Engineer: The target is an ASCH domain-containing protein: MKNLQLAVKSEYFDAIKSGEKTEEYRLVNDYWWERLVGRDFDRLIITKGYPKRDDESRRIECKYRGYEIKEITHPHFGSEPVEVFSIKVEL

The starting nanobody, numbered sequentially along its chain, is: QVQLQESGGGLVQAGSSLRLACAATGSVGRIIRWGWYRQAPGKQRGMVAIIYFDGKRKYADSVKGRFTISRDNAKNTVYLQMNSLKPEDTATYYCHARMLVRRRGRSRTEDYWGQGTQVTVSS

A model of the two together, with the target as the first chain:
């Protein structure tokens, strides 16, 4: 069983748990390329920060459903879009 | 030190097909996306088709159903199959690639453009 684990901020964790947030973004860079491209996972584990292993209240597990590539614009980068991995976080 | 080389342009009659190719050579990094863009005299360069490394494709409305973008990752090559060509498709076609490349130990996103290839469609 192969797991992908993502740590997120509290507000994003709560939004995922409620079903309000169905995607989690990561920049397309060498780090995430090596972790996501050409790899399969069985489970997706979302954590609220970096909890101890037995803290179930700060963990969500679901099926890993892959990602798609999206473009986002951020004022820091000007008018040019940047690519992100949009990881599906559907429970 | 990446070069993009287009090929396959030419003069054809309306209704004909052409296949453009673009190969990347040199220090080719991880290709985030390929694109084909075109520019007719007096107009701005516009997107024709994009293919992302996960296989997702986008097309301009004016070419949907007639043009198909594809790629061969082993050859670092992108293609544009252009069917049912119209005089309005006449333009210089430019290949584009966005890549992750390493510079001074850091990974950076860089954009590369080919020199362009002319497509002329006569009525």
């Amino acid at each position: 069983m192969k797991n992908l684990q993502l740590a997120v901020k509290s507000e994003y964790f709560d939004a995922i748990k409620s079903g309000e947030k169905t995607e989690e973004y990561r920049l397309v860079n060498d780090y995430w390329w090596e972790r996501l491209v050409g790899r399969d996972f069985d489970r997706l584990i979302i954590t609220k920060g970096y909890p101890k292993r037995d803290d179930e209240s700060r963990r969500i597990e679901c099926k890993y459903r892959g990602y798609e590539i999206k473009e986002i614009t951020h004022p820091h980068f000007g008018s040019e879009p940047v690519e992100v991995f949009s990881i599906k976080v559907e429970l | 030190q990446v070069q993009l080389q287009e090929s396959g342009g030419g003069l054809v009659q309306a209704g004909s097909s052409l296949r453009l190719a673009c190969a990347a050579t040199g220090s080719v990094g991880r290709i985030i996306r390929w694109g084909w863009y075109r520019q007719a005299p007096g107009k701005q360069r516009g997107m024709v088709a994009i293919i992302y490394f996960d296989g997702k494709r986008k097309y301009a409305d004016s070419v949907k159903g007639r043009f198909t973008i594809s790629r061969d990752n082993a050859k670092n090559t992108v293609y544009l199959q252009m069917n049912s060509l119209k005089p309005e498709d006449t333009a210089t076609y430019y290949c584009h690639a966005r890549m992750l490349v390493r510079r001074r130990g850091r990974s950076r996103t860089e954009d590369y453009w080919g020199q362009g290839t002319q497509v002329t469609v006569s009525s």

Analyst: All structures and binding effects here are computed, not measured.

Engineer: If D54E goes into the binder, is the complex predicted to be more or less stable?

Analyst: About equally stable, so the starting design remains the current lead. In CDR2, Asp54 touches target Ile69 and hydrogen-bonds to its backbone. The longer glutamate does both too, but meets the like charge of target Glu68. Elsewhere, binder Arg98 gains a salt bridge, while Tyr52 loses a hydrogen bond and Phe53 some packing. These changes may cancel.

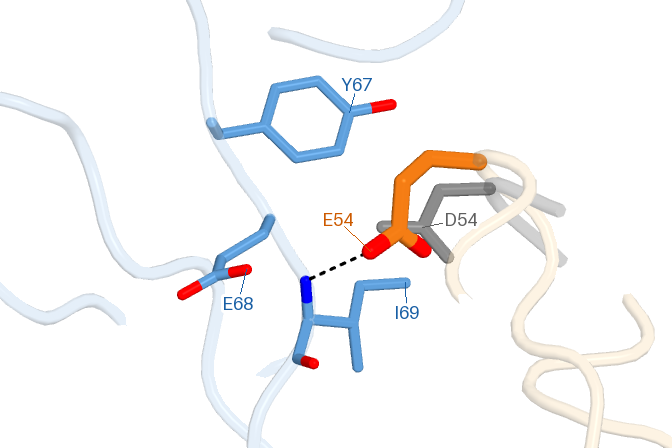
D54E beside target Tyr67, Glu68 and Ile69, with the old side chain gray, the new one orange and target residues blue. The close-ups each come from a single predicted structure, whose polar contacts are dashed; a bond that most other predictions lack is treated as absent in the text.

Engineer: What happens to binding if we go with R30V?

Analyst: It is predicted to get far weaker. Arg30, in CDR1, forms salt bridges with target Asp30 and Glu34 and rests against Trp33, all helical residues. Valine lacks both the charge and the reach, and no reliable bound arrangement emerges.

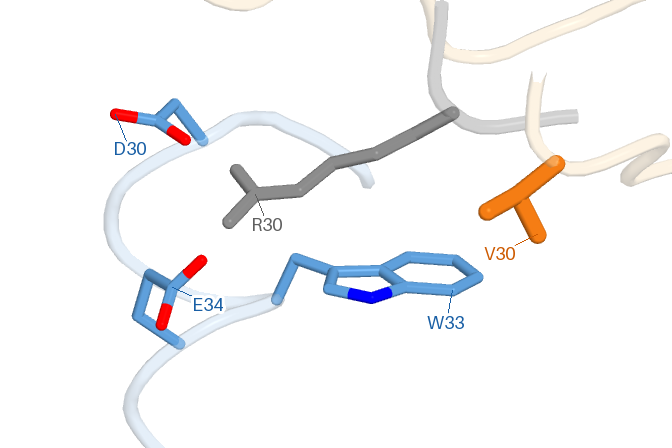
R30V near target Asp30, Trp33 and Glu34.

Engineer: Claim: the F53I variant binds better than the current lead. Agree or disagree?

Analyst: Disagree; predicted binding is about equal. Phe53, in CDR2, fits against a hydrophobic patch of target Trp33, Val37, Ile69 and Phe85. Isoleucine keeps only Trp33 and Ile69, suggesting the ring is dispensable.

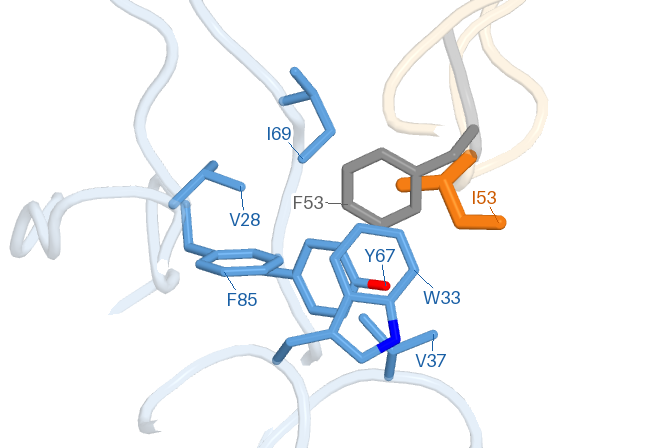
F53I among target Trp33, Val37, Ile69 and Phe85.

Engineer: Would R98S make the complex more or less stable?

Analyst: Less stable, by prediction. Arg98, in CDR3, pairs with Glu83 on a target strand, whereas serine finds no lasting contact. Binder Tyr52 and Asp54 also lose their hydrogen bonds to the target, so this salt bridge may help position CDR2.

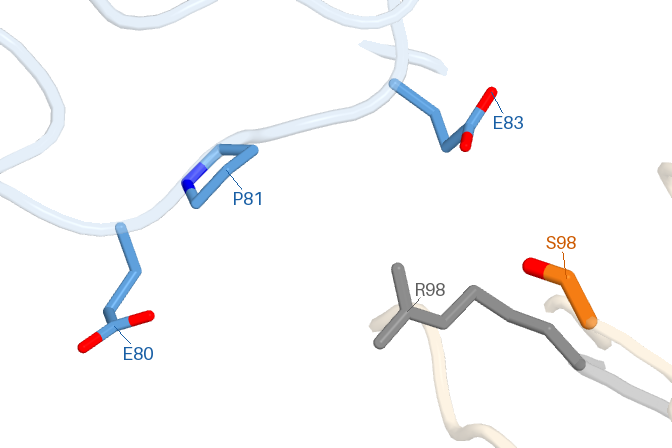
R98S near target Glu80, Pro81 and Glu83.

Engineer: What does R30M do to binding?

Analyst: Predicted binding drops sharply. Methionine is long and flexible like arginine, but cannot form salt bridges with target Asp30 and Glu34, and the binder's placement becomes uncertain. Length alone seems insufficient.

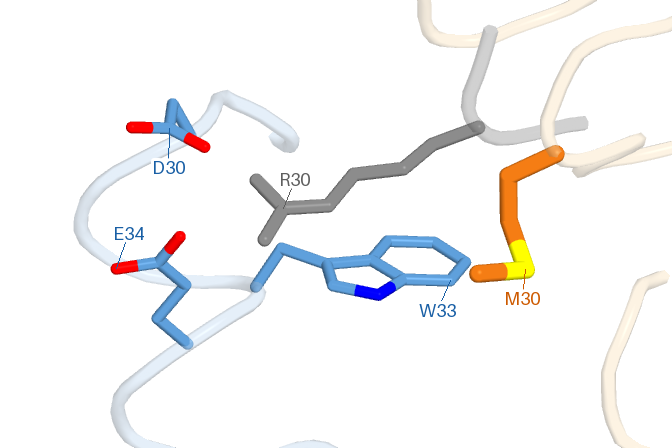
R30M beside target Asp30, Trp33 and Glu34.

Engineer: Claim: F53W beats the current lead. Agree?

Analyst: Disagree; it is predicted to bind far worse, with no dependable docking position. Tryptophan may be too bulky for the space phenylalanine fills by target Trp33 and Ile69.

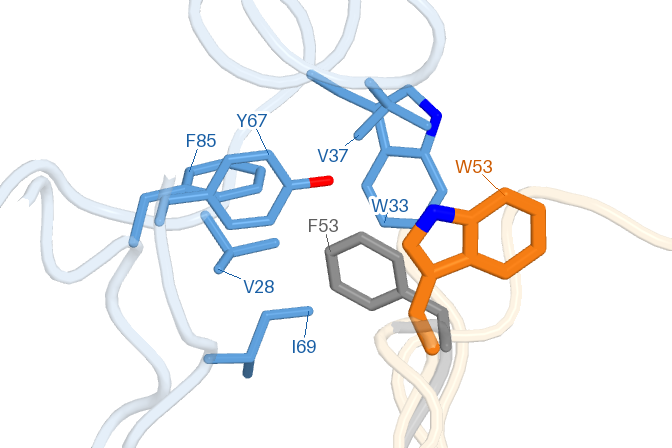
F53W among target Trp33, Val37, Ile69 and Phe85.

Engineer: With R30Y, is the complex more or less stable?

Analyst: The modelled complex is much less stable, and its geometry is unclear. Tyrosine could in principle stack on target Trp33, but that apparently cannot replace arginine's pairing with the neighboring acids.

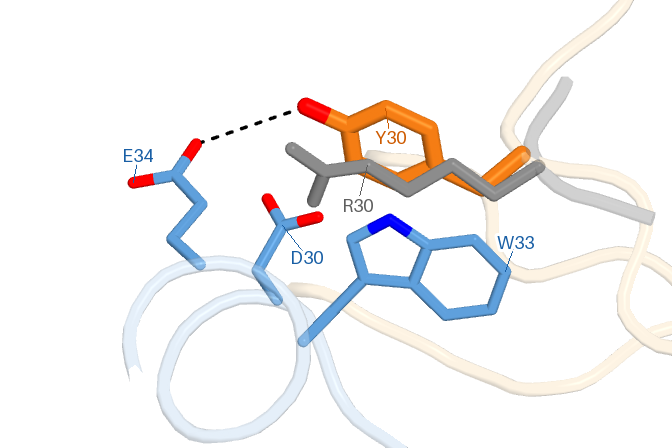
R30Y near target Asp30, Trp33 and Glu34.

Engineer: What happens if we go with R98Y?

Analyst: Computed binding gets far weaker. Tyrosine removes the charge that pairs with target Glu83, and no convincing complex appears. Serine costs less, so the ring's bulk may add a penalty.

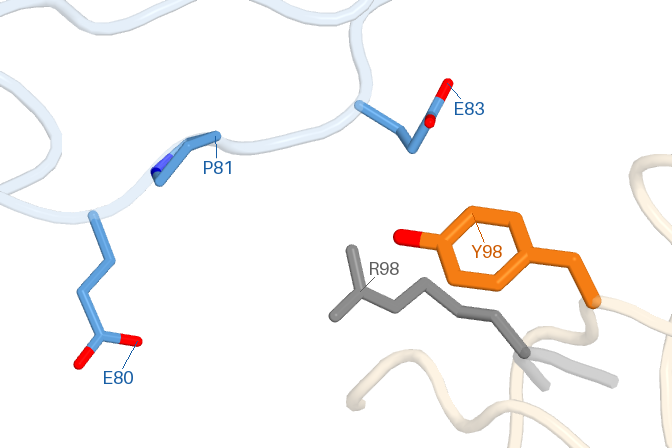
R98Y beside target Glu80, Pro81 and Glu83.

Engineer: Claim: the R33S variant is a better binder. Agree or disagree?

Analyst: Disagree; it is expected to bind much worse. Arg33, in CDR1, bridges target Glu71 and Glu83. With a short, neutral serine the binder cannot be placed reliably, suggesting this arginine anchors it to the acidic strands.

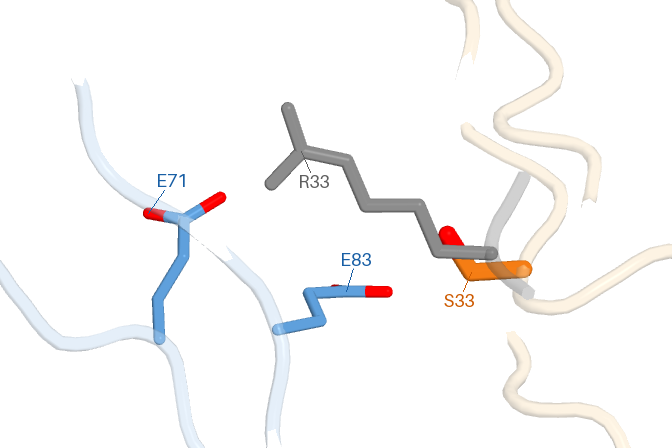
R33S near target Glu71 and Glu83.

Engineer: If R30S goes in, does stability rise or fall?

Analyst: Predicted stability falls steeply, leaving no well-defined binding mode. Serine is polar, but its hydroxyl is probably a poor stand-in for a long, charged side chain reaching target Asp30 and Glu34.

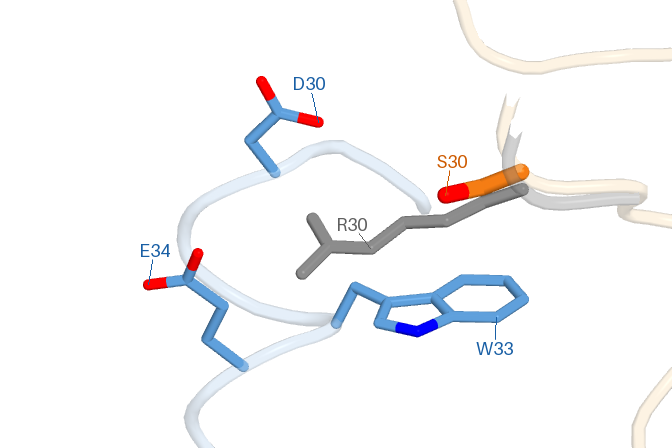
R30S beside target Asp30, Trp33 and Glu34.

Engineer: How does binding respond to R30W?

Analyst: It gets far weaker in the prediction, and the bound structure is uncertain. Tryptophan offers ample surface for target Trp33, but none of arginine's charge for the acids.

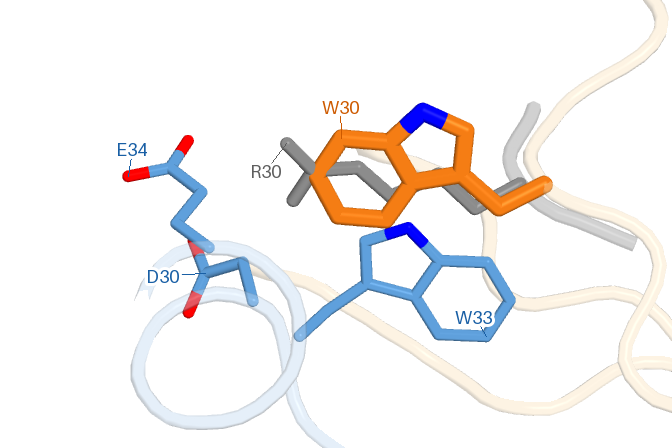
R30W near target Asp30, Trp33 and Glu34.

Engineer: Claim: Y52I improves on the current lead. Agree?

Analyst: Disagree; modelled binding is about equal. Tyr52, in CDR2, lies against target Ile69 and Glu71 and hydrogen-bonds to the latter. Isoleucine retains only the Ile69 contact, and binder Asp54 loses its bond to the target backbone. Hydrophobic contact may be what counts here.

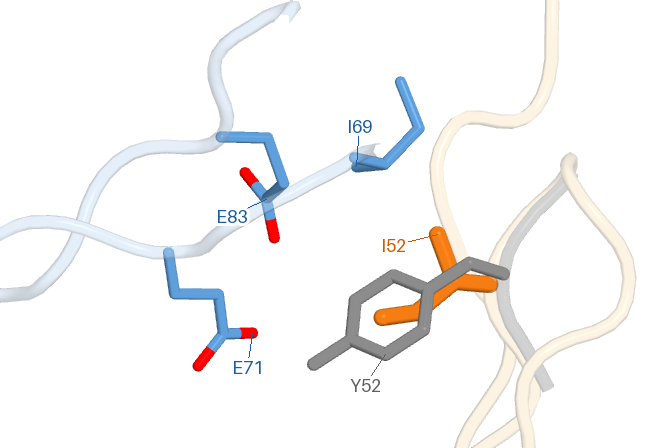
Y52I beside target Ile69, Glu71 and Glu83.

Engineer: Would the complex be more or less stable with R30F?

Analyst: Far less stable, as computed. Phenylalanine gives up the salt bridges to target Asp30 and Glu34 and, like tyrosine and tryptophan, yields no trustworthy arrangement.

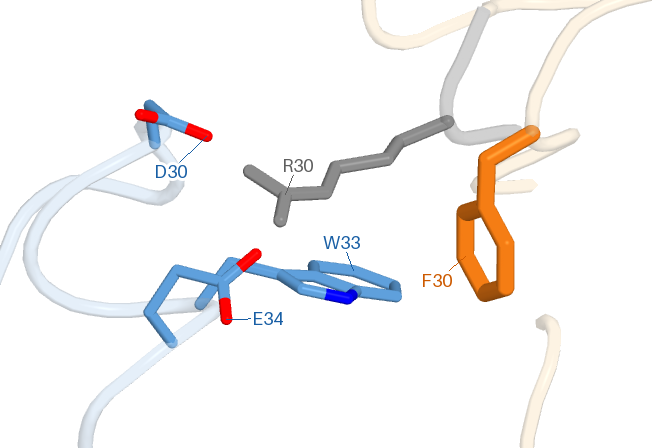
R30F near target Asp30, Trp33 and Glu34.

Engineer: What happens to binding with R30L?

Analyst: It is predicted to weaken greatly, with no clear fit to the target. Leucine puts hydrocarbon where arginine meets the target's carboxylates, probably leaving them without a partner.

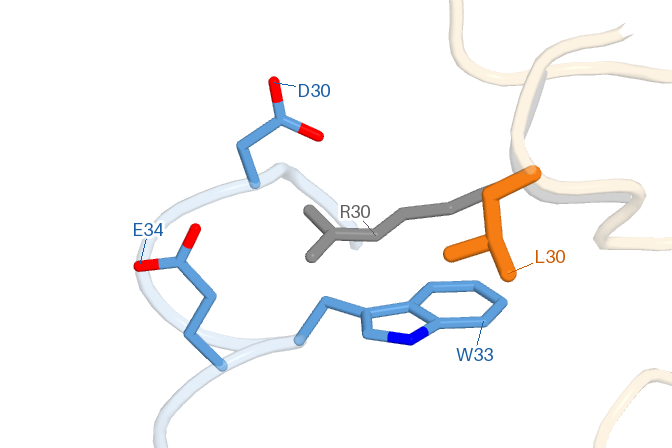
R30L laid onto the earlier design's pose, with target Asp30, Trp33 and Glu34.

Engineer: Claim: R30H binds better than the current lead. Agree or disagree?

Analyst: Disagree; predicted binding is worse, though less severely than with the other replacements here. Histidine still touches target Trp33 but loses both salt bridges, plausibly because it is shorter and mostly neutral.

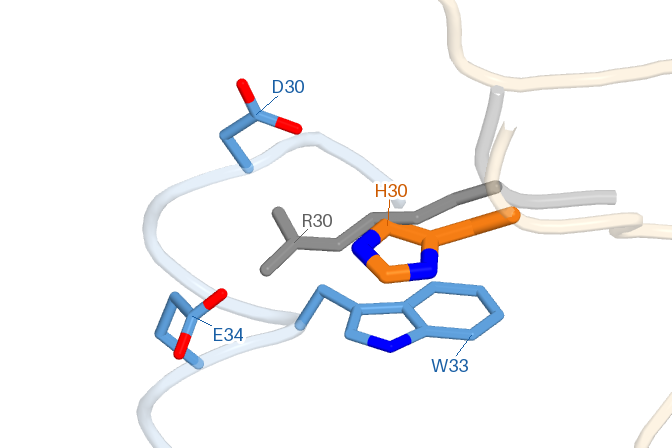
R30H beside target Asp30, Trp33 and Glu34.

Engineer: If F53V goes into the binder, is the complex more or less stable?

Analyst: More stable, by prediction, and this variant becomes the current lead. Valine keeps target Trp33 and Ile69 while releasing Val37 and Phe85. Binder Arg98 gains a salt bridge to target Glu71, and binder Leu100 reaches target Asp30. Binder Asp54 shifts from target Ile69 to Tyr67, and both it and Tyr52 lose their hydrogen bonds. The smaller side chain may let the binder settle differently, since its own contacts match isoleucine's and do not explain the gain.

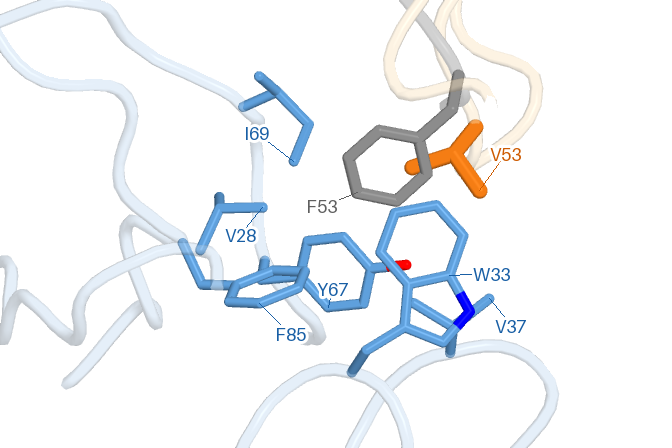
F53V among target Trp33, Val37, Ile69 and Phe85.

Engineer: What happens if we add S107G to that lead?

Analyst: Nothing really; predicted binding is roughly unchanged, so serine stays. Ser107, in CDR3, hydrogen-bonds to target Asp30, while glycine makes no persistent contact. That bond seems to add little, perhaps because binder arginines already engage the same acid.

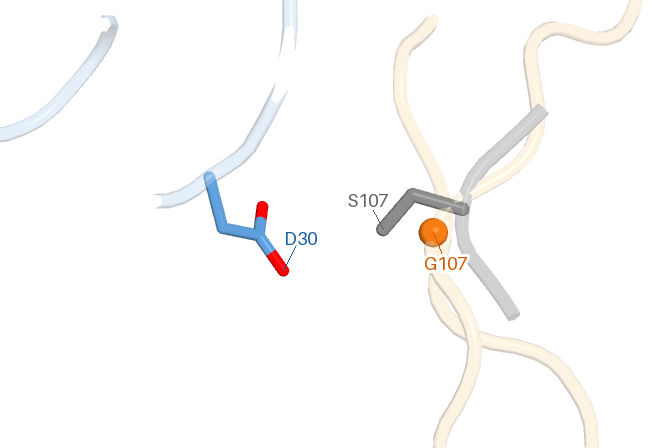
S107G near target Asp30.

Engineer: Claim: D54E on top of F53V makes a better binder. Agree or disagree?

Analyst: Agree; it is predicted to bind better and is kept. In the current lead, Asp54 touches only target Tyr67. Glutamate also reaches Glu68 and Ile69 and restores the hydrogen bond to the Ile69 backbone. Alongside Phe53, aspartate already makes that bond, which may explain why the same substitution brings no gain there.

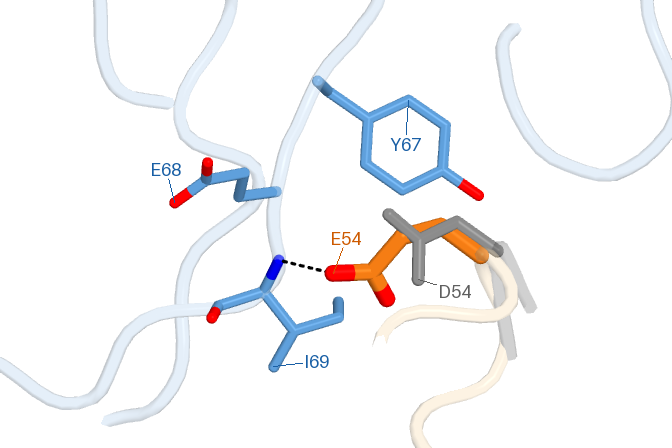
D54E beside target Tyr67, Glu68 and Ile69.

Engineer: Which design is best overall?

Analyst: The one carrying F53V and D54E: QVQLQESGGGLVQAGSSLRLACAATGSVGRIIRWGWYRQAPGKQRGMVAIIYVEGKRKYADSVKGRFTISRDNAKNTVYLQMNSLKPEDTATYYCHARMLVRRRGRSRTEDYWGQGTQVTVSS

It is predicted to bind far better than the start, with moderate confidence in the modelled interface.

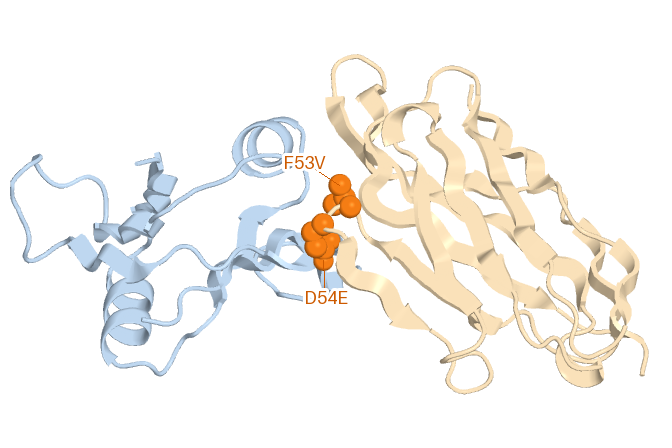
The whole final complex, with the target pale blue, the binder pale orange and the F53V and D54E side chains as orange spheres.

Engineer: What does this target want from a binder?

Analyst: The predictions favor positive charges around a compact hydrophobic contact. Keep binder Arg30 for target Asp30 and Glu34, and binder Arg33 and Arg98 for the target's Glu71 and Glu83 patch; every replacement tried weakens predicted binding. Binder Lys56 and Arg102 also pair with target Glu68 and Asp30, respectively, though no variant tests them.

Against target Trp33 and Ile69, the predictions prefer a small hydrophobic valine at binder position 53, accompanied by glutamate at 54 to reach the target backbone. Binder positions 52 and 107 tolerate isoleucine and glycine, respectively. Avoid tryptophan at 53, and avoid trading the anchoring arginines for neutral side chains.